# Mutational analysis of a minibinder against a gp53-like domain-containing protein

The target was a gp53-like domain-containing protein from Enterobacteriaceae.

Target sequence: MSSFQSSASTSGYACLPSGIIFQWGLLTSSSKYNFNFPVVFPNKVFILIGMAHTTDTADVSFFSMVNGYAKNNSSAYLASVKVVQGDSQYHDRSIMWLAIGC

Starting binder sequence: MAEFIKRFLKDAIEFIEENPEIAKIDGEKDFSFKDGKVRVFADKKDEKKVIFNKQFLDKDGNVLNSIFMEFEIEALKKEFLEELIEGVDEIFN

Modelled complex:
């Protein structure tokens, strides 16, 4: 795939001339997200990154550990888990994500 | 958006620099930070992928924040990640 087009607003994708593709977005209103990338990576997902997104100042009781994996070249799973004193449970939190591949 | 993406890539470089044997890490590794600690959890999922979770913990062991990262092992190289950081400037400039 060879494209220089990008979606430049709040989420989207962009392709570099080298063939590297950056894709990003924000997942909201759940604790577990099965989602599709804006475009399919033709070859491989190199990097998947996720971080819990908070809109305000840190309230330590609302911070979350993010976990997940790229399922294939077109989709991924990300989830937010609250971890307090060794106990863990799924906890609704928005997740900002980035995937990079080719 | 650019600063968000670059921070993630710089955090990955920091992980490589702080853990030069990172392709061989299996399990947790903790560092001191302020009144708590920073935990780097690294798990070699299979021969091709490594998961890192950089966690900021308070003195009671609660996770204040974390960054999840999953890498193809071959992408876990400083020079490659630096090229990606430059690519961010091309995309968003």
């Amino acid at each position: 795939m060879s494209s220089f087009q990008s979606s430049a607003s709040t989420s989207g994708y962009a392709c570099l001339p080298s063939g590297i593709i950056f894709q990003w977005g924000l997942l909201t209103s759940s604790s577990k997200y099965n989602f599709n990338f804006p475009v399919v990576f033709p070859n491989k997902v190199f990097i998947l990154i996720g971080m819990a997104h908070t809109t305000d100042t840190a309230d330590v009781s609302f911070f979350s550990m993010v976990n997940g994996y790229a399922k294939n070249n077109s989709s991924a799973y990300l989830a937010s888990v609250k971890v307090v004193q060794g106990d863990s449970q799924y906890h609704d939190r928005s997740i900002m994500w980035l995937a990079i591949g080719c | 958006m650019a600063e968000f993406i670059k921070r993630f890539l710089k955090d990955a470089i920091e992980f490589i620099e702080e853990n030069p044997e990172i392709a061989k890490i299996d399990g947790e590794k903790d560092f001191s930070f302020k009144d708590g600690k920073v935990r780097v959890f690294a798990d070699k999922k299979d021969e091709k992928k490594v998961i890192f979770n950089k966690q900021f913990l308070d003195k009671d062991g609660n996770v204040l924040n974390s960054i999840f990262m999953e890498f193809e092992i071959e992408a876990l190289k400083k020079e490659f990640l630096e090229e990606l950081i430059e690519g961010v400037d091309e995309i968003f400039n």

All structures and binding effects described here were predicted by computation, not measured.

1. Binder glutamate 72, in strand 4, was mutated to leucine. The glutamate lay against target Lys44 and Phe46 and shared a backbone hydrogen bond with Phe46. The mutation was predicted to weaken binding, so the starting sequence remained the working design. Leucine kept those contacts, but the binder shifted, and its Met1 and Phe4 left target Trp24 and Met96, respectively. A nonpolar side chain probably made a poor neighbor for the charged lysine.

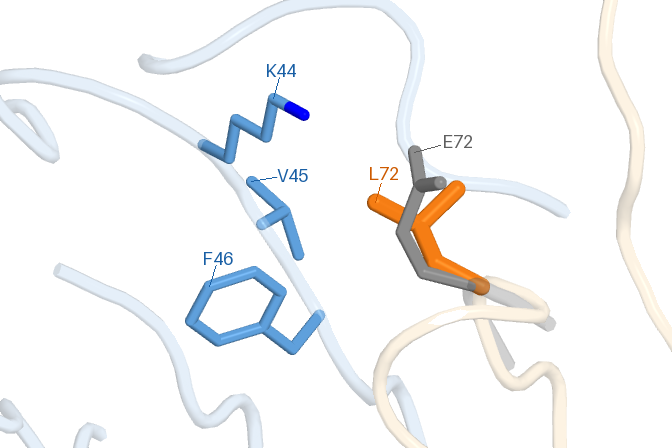
Binder glutamate 72 (gray) to leucine (orange), with target Lys44, Val45 and Phe46 in blue. These views use one predicted model apiece and draw its polar contacts as dashes; the discussion ignores those that don't recur across predictions.

2. Binder phenylalanine 71, which rested on target Ile47 from strand 4, was changed to tyrosine. Predicted binding weakened, and the mutant was dropped. The tyrosine only grazed target Phe46 and Ile47, suggesting that its hydroxyl was hard to accommodate on this hydrophobic surface.

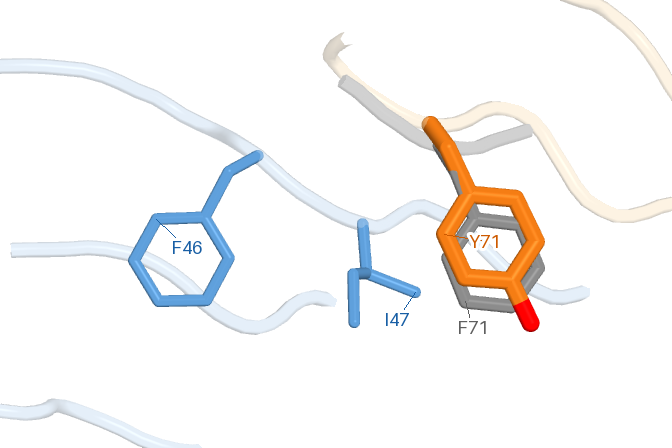
Binder phenylalanine 71 to tyrosine, with target Phe46 and Ile47.

3. In helix 1, binder leucine 9 was mutated to glutamine. The leucine made only light contact with target Phe22, Ile47 and Ile100. This mutation was predicted to weaken binding greatly and was rejected. Glutamine had no consistent target contact. The lost contacts seemed too slight to explain the effect, although a polar amide may have disturbed the hydrophobic packing around the helix.

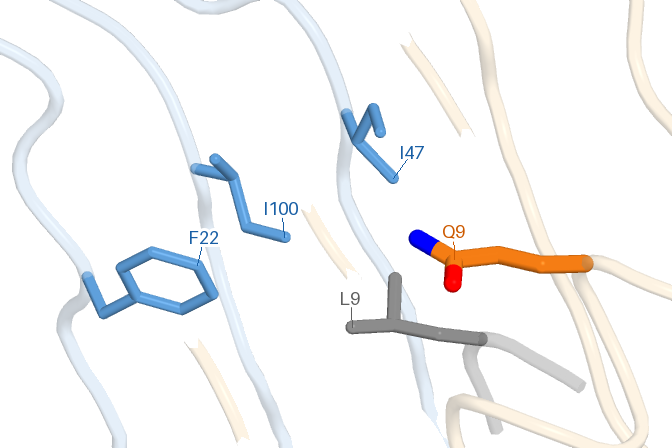
Binder leucine 9 to glutamine, with target Phe22, Ile47 and Ile100.

4. Binder leucine 64, a strand 4 residue lying against target Phe63, was changed to isoleucine. The mutation was predicted to strengthen binding, and this mutant became the working design. Isoleucine only brushed target Met1, Phe63 and Ser64, while binder Val63 left target Val83 and binder Ser66 lost its hydrogen bond to target Ser64. The contacts did not explain the gain, which may have reflected the preference of β-branched side chains for strands.

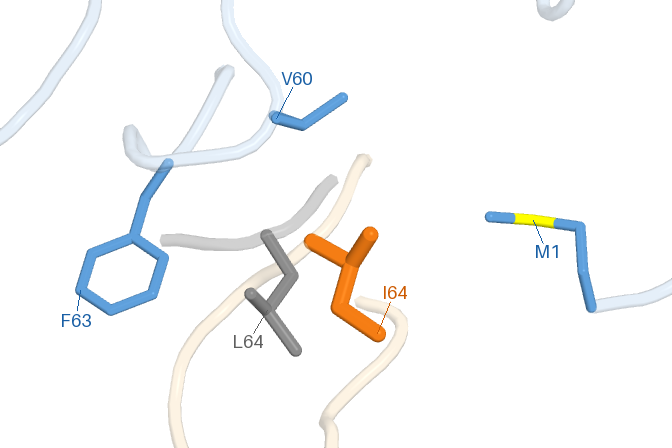
Binder leucine 64 to isoleucine, with target Met1, Val60 and Phe63.

5. Binder alanine 75, a loop residue just within reach of target Phe46, was mutated to tryptophan. Much weaker binding was predicted, and alanine was retained. The indole settled against Phe46, but binder Phe8 lost target Met51 and binder Asn53 lost its hydrogen bond to the backbone of target Val66. Making room for the large ring may have disturbed the fit elsewhere.

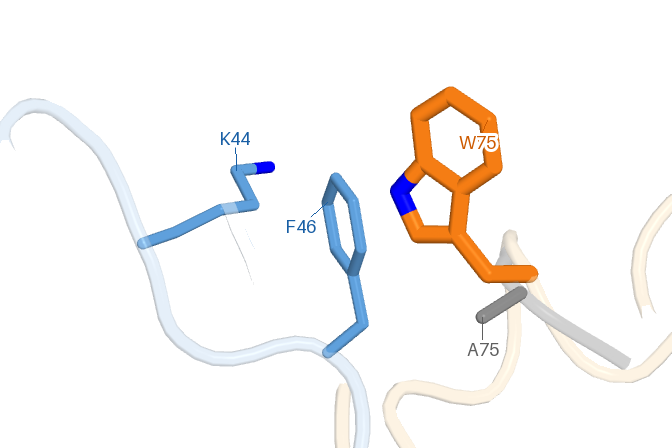
Binder alanine 75 to tryptophan, with target Lys44 and Phe46.

6. Two binder mutations were combined: isoleucine 67 to glycine in strand 4, and glutamate 90 to lysine in helix 2. The isoleucine contacted target Phe4 and Met51, whereas the glutamate skimmed target Leu16 and Pro17. The pair was predicted to weaken binding severely, and neither was kept. Glycine made only faint contact with target Gly50, and lysine had no regular target partner. Removing a hydrophobic side chain and loosening the strand was a plausible cause, but the two effects were not separated.

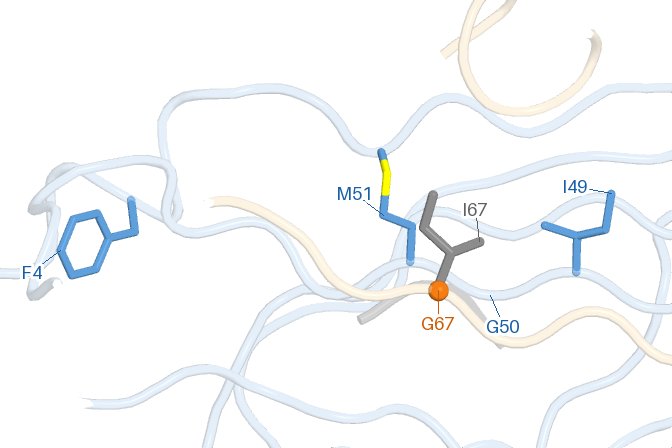
Binder isoleucine 67 to glycine, with target Phe4, Ile49, Gly50 and Met51.

7. Binder phenylalanine 92, which met target Trp24 at the end of helix 2, was changed to glutamate. Predicted binding was essentially unchanged, and the working design stood. Glutamate made no lasting target contact, binder Leu84 lost target Phe22, and binder Ser66 regained its hydrogen bond to target Ser64. The aromatic contact near the terminus appeared to be dispensable.

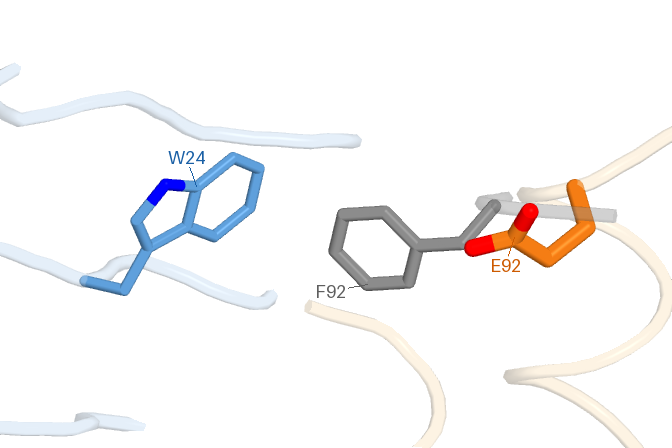
Binder phenylalanine 92 to glutamate, with target Trp24.

8. Binder glutamate 72, beside target Lys44 and Phe46, was mutated to glutamine. The mutation was predicted to leave binding about the same and was not adopted. Glutamine kept the packing and backbone hydrogen bond with Phe46 but lost Lys44, while binder Glu74 came to touch Phe46. Taken with the leucine mutant, this suggested that polarity mattered more here than negative charge.

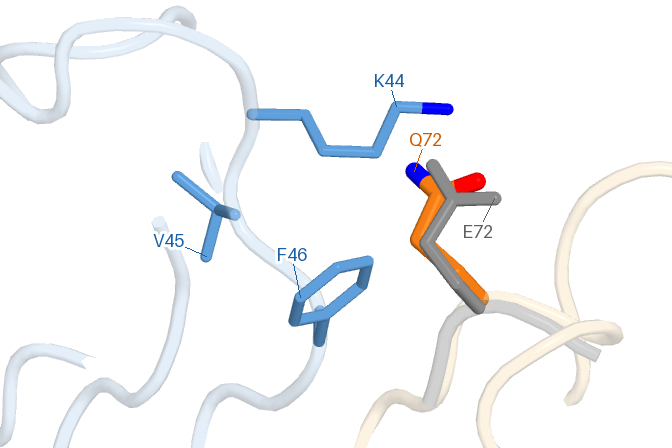
Binder glutamate 72 to glutamine, with target Lys44, Val45 and Phe46.

9. In helix 2, binder leucine 84 was changed to tyrosine. The leucine sat among target Ile20, Phe22 and Ile100. No appreciable change in binding was predicted, so leucine stayed. Tyrosine kept Ile100 and traded the other two for target Ile47, while binder Asn62 gained contacts with target Val84 and Gln85. The hydrophobic patch apparently tolerated a larger residue, with gains and losses roughly in balance.

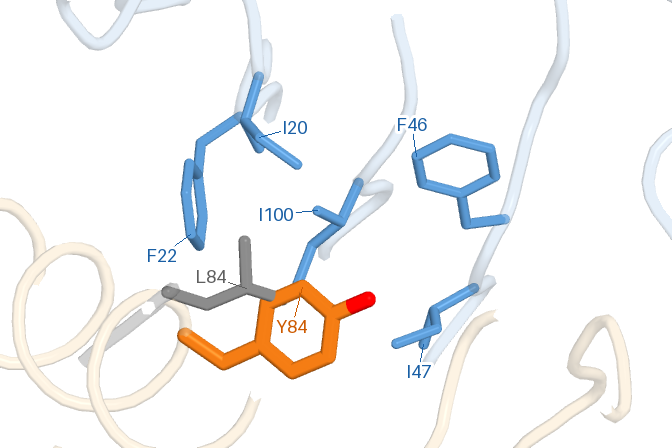
Binder leucine 84 to tyrosine, with target Ile20, Phe22, Ile47 and Ile100.

10. Binder methionine 1, which lay on target Trp24 just ahead of helix 1, was mutated to phenylalanine. This was predicted to weaken binding and was set aside. The ring contacted target Met96 instead, and binder Asn53 and Ser66 both lost hydrogen bonds to the backbone of target Val66. A rigid ring may have adapted to this site less readily than flexible methionine.

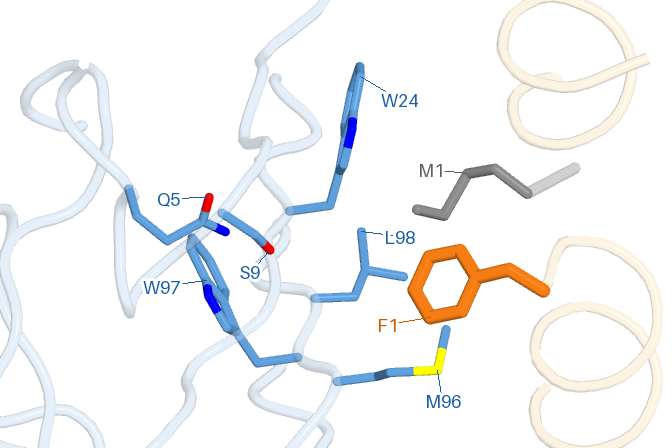
Binder methionine 1 to phenylalanine, with target Trp24, Met96, Trp97 and Leu98.

11. Binder glutamate 70, in strand 4, was changed to tyrosine. The glutamate paired its backbone with target Leu48, touched target Tyr69 and hydrogen-bonded to the backbone of target Ala70. The mutant was predicted to bind more weakly and was discarded. Tyrosine preserved the backbone pairing and leaned on Leu48, but lost Tyr69 and Ala70, and the binder's hydrogen bonds to target Val66 also disappeared. The new packing probably could not repay the lost polar interactions.

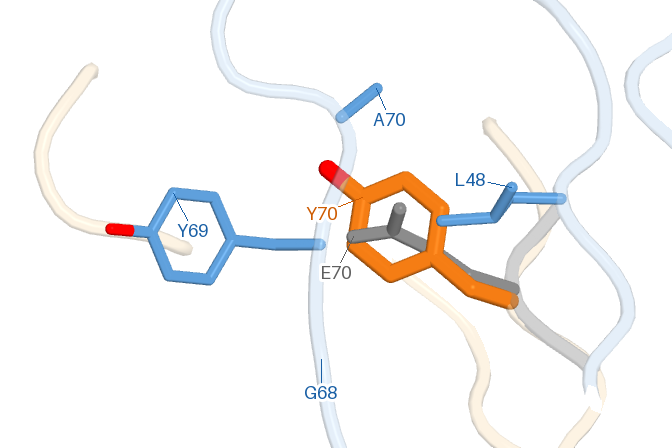
Binder glutamate 70 to tyrosine, with target Leu48, Tyr69 and Ala70.

12. Binder phenylalanine 80, which reached from helix 2 to target Ile20 and Phe46, was mutated to tyrosine. Predicted binding fell sharply, and phenylalanine was kept. Tyrosine held no stable contact with the target, and binder Met1, Phe8 and Glu72 also lost packing. As at position 71, the likely difficulty was the cost of placing a hydroxyl among nonpolar side chains.

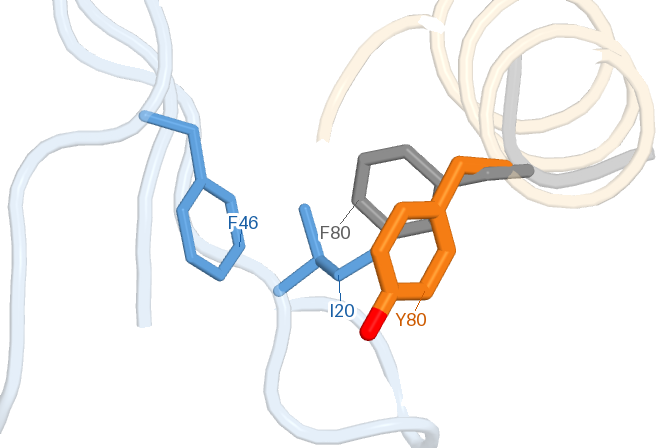
Binder phenylalanine 80 to tyrosine, with target Ile20 and Phe46.

13. In strand 4, binder phenylalanine 68 was changed to tyrosine. The phenylalanine nestled among target Leu48, Val66, Asn67, Gly68 and Leu78, with its backbone paired to target Gly50. The mutation was predicted to weaken binding and was not carried forward. Tyrosine kept most of these contacts, exchanged packing on Leu48 for Gly50 and added a hydrogen bond to the backbone of target Gly68. That bond may not have compensated for stripping water from the hydroxyl.

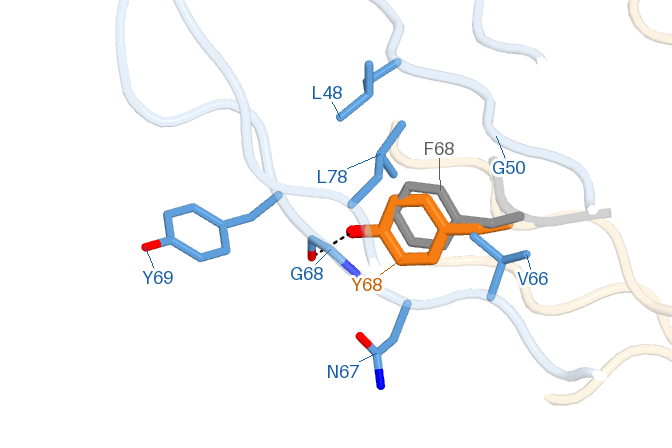
Binder phenylalanine 68 to tyrosine, with target Leu48, Gly50, Val66, Gly68 and Leu78.

14. Binder alanine 23, in a loop with no sustained target contact, was mutated to proline. Weaker binding was predicted, and the working design was left as it was. Proline likewise stayed clear of the target, so the contacts offered no explanation. Its constrained backbone may have suited the loop poorly.

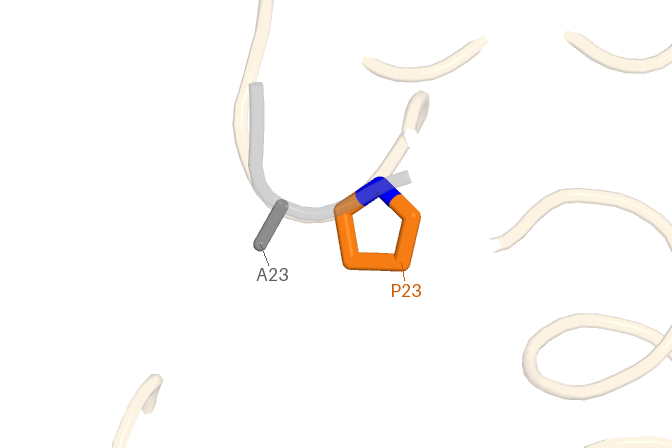
Binder alanine 23 to proline, with the earlier binder overlaid on the new pose and no target residue near enough to draw.

15. This mutant joined binder isoleucine 67 to valine, in strand 4, with binder valine 88 to threonine, in helix 2. Ile67 had touched target Phe4 and Met51, and Val88 had touched target Phe22. Together the mutations were predicted to strengthen binding, and both entered the working design alongside Ile64. Val67 retained only Met51, and Thr88 made marginal contact with Phe22. Both remained β-branched, but the reduced contacts did not account for the gain, and neither mutation could be credited alone.

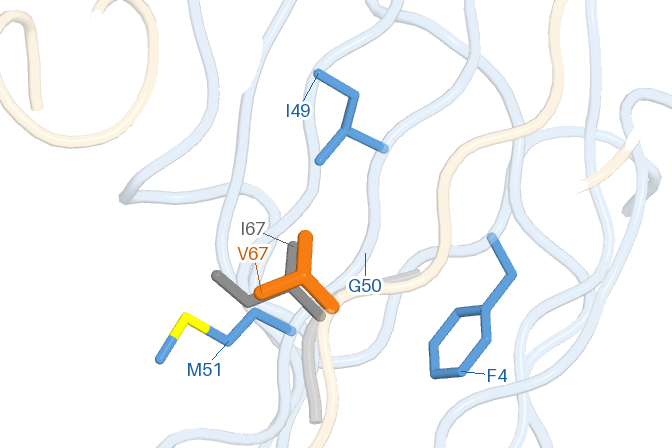
Binder isoleucine 67 to valine, with target Phe4, Ile49, Gly50 and Met51.

16. Binder glutamate 74 to proline, in a loop, was paired with binder glutamate 83 to leucine, in helix 2. Glu74 lightly touched target Lys44, as Glu83 did target Ser18 and Ile20. The combination was predicted to weaken binding substantially and was rejected. Neither new residue maintained contact with the target. Loop strain from proline or the loss of polar groups at the interface rim could have been responsible, and this mutant did not distinguish between them.

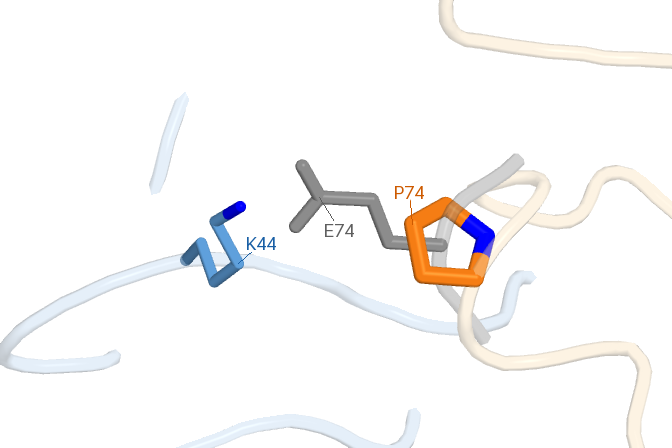
Binder glutamate 74 to proline, with target Lys44.

17. Binder methionine 1 was mutated to phenylalanine in the updated working design, where the methionine contacted both target Trp24 and Met96. A large loss of binding was predicted, and methionine remained. The ring kept both partners, yet binder Asn53 and Ser66 again lost their hydrogen bonds to target Val66, and Ser66 also left target Met65. The recurrence suggested that a ring at the N-terminus altered how the binder's strands were seated.

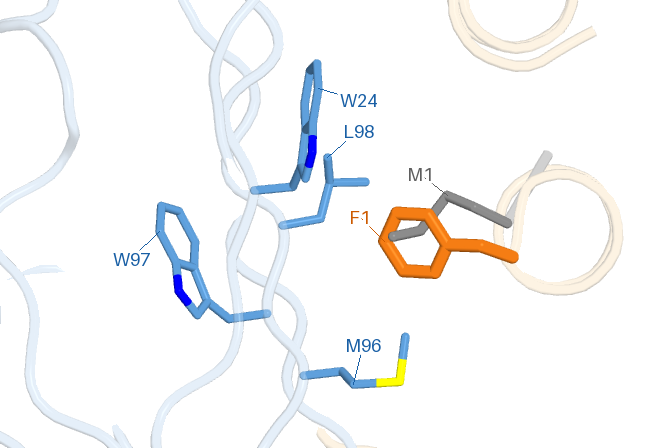
Binder methionine 1 to phenylalanine, with target Trp24, Met96, Trp97 and Leu98.

18. Binder glutamate 72 to arginine was combined with binder leucine 81 to methionine, in helix 2. In this working design, Glu72 formed a salt bridge with target Lys44 besides its contacts with target Phe46, and Leu81 grazed target Ile47. The pair was predicted to weaken binding, and neither was adopted. Arginine added a hydrogen bond to the backbone of target Val45, and methionine engaged Ile47 more fully, but the salt bridge gave way to two adjacent positive charges. Repulsion plausibly outweighed the new contacts, although an effect of the methionine could not be excluded.

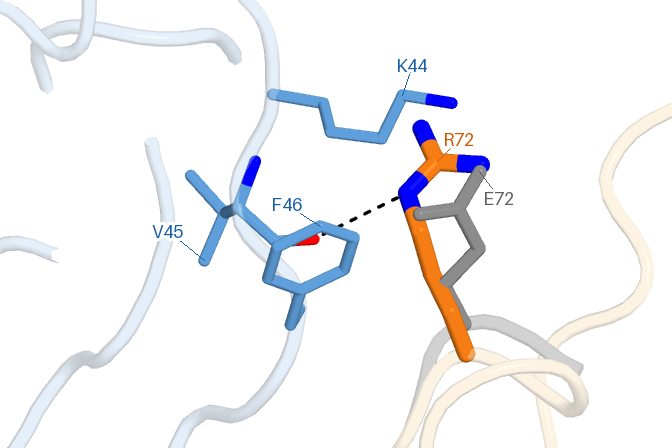
Binder glutamate 72 to arginine, with target Lys44, Val45 and Phe46.

19. Binder serine 66, in strand 4, was changed to valine. The serine paired its backbone with target Ser64, touched target Met65 and hydrogen-bonded to the backbone of target Val66. The mutation was predicted to strengthen binding and joined the working design. The new valine lay against target Phe63 and Met65 and paired its backbone with both target Ser64 and Val66. Binder Asn53 exchanged its hydrogen bond to target Val66 for contact with Met65. A hydrophobic, strand-favoring side chain probably improved the pairing while covering more nonpolar surface.

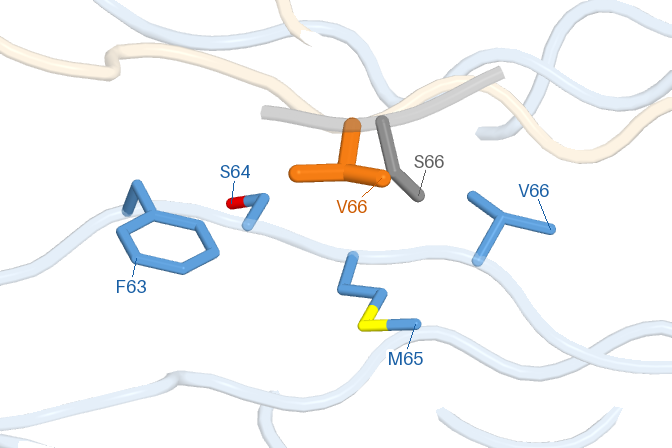
Binder serine 66 to valine, with target Phe63, Ser64, Met65 and Val66.

The best design overall was mutant 19, which carried leucine 64 to isoleucine, serine 66 to valine, isoleucine 67 to valine and valine 88 to threonine. It was predicted to bind far more strongly than the starting design, and its interface was modelled with confidence.

Final binder sequence: MAEFIKRFLKDAIEFIEENPEIAKIDGEKDFSFKDGKVRVFADKKDEKKVIFNKQFLDKDGNVINVVFMEFEIEALKKEFLEELIEGTDEIFN

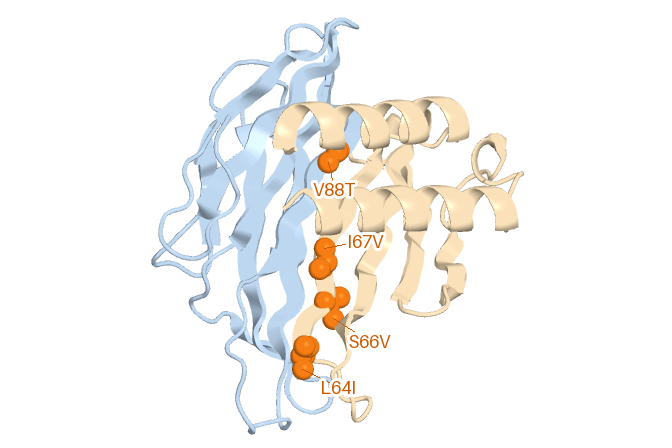
The final complex, with the target in pale blue, the binder in pale orange and side chains that differ from the start as orange spheres.

The predictions favored a binder whose strand 4 paired with the target backbone, through binder Val66 with target Ser64 and Val66, binder Phe68 with target Gly50, binder Glu70 with target Leu48 and binder Glu72 with target Phe46. Along this strand they favored β-branched hydrophobic residues at 64, 66 and 67, although valine 67 was assessed only together with threonine 88. Phenylalanine was preferred to tyrosine at 68 and 71, and glutamate to tyrosine at 70. Position 72, beside target Lys44, accepted either glutamate or glutamine.

The binder's helices supplied hydrophobic cover. Binder Phe4, Ile5 and Phe8 met target Met51, Leu98 and Ile49, respectively, while binder Phe80, Leu84 and Ile91 spread over target Leu16, Ile20, Phe22, Phe46 and Ile100. The predictions favored keeping methionine at binder position 1, leucine at 9 and phenylalanine at 80, whereas 84 tolerated tyrosine and 92 tolerated glutamate. They disfavored hydroxyls on the binder rings at 68, 71 and 80, aromatic bulk at 1 and 75, leucine at 72 and proline at 23. Glycine at 67, arginine at 72 and proline at 74 were also disfavored, on the less certain evidence of double mutants.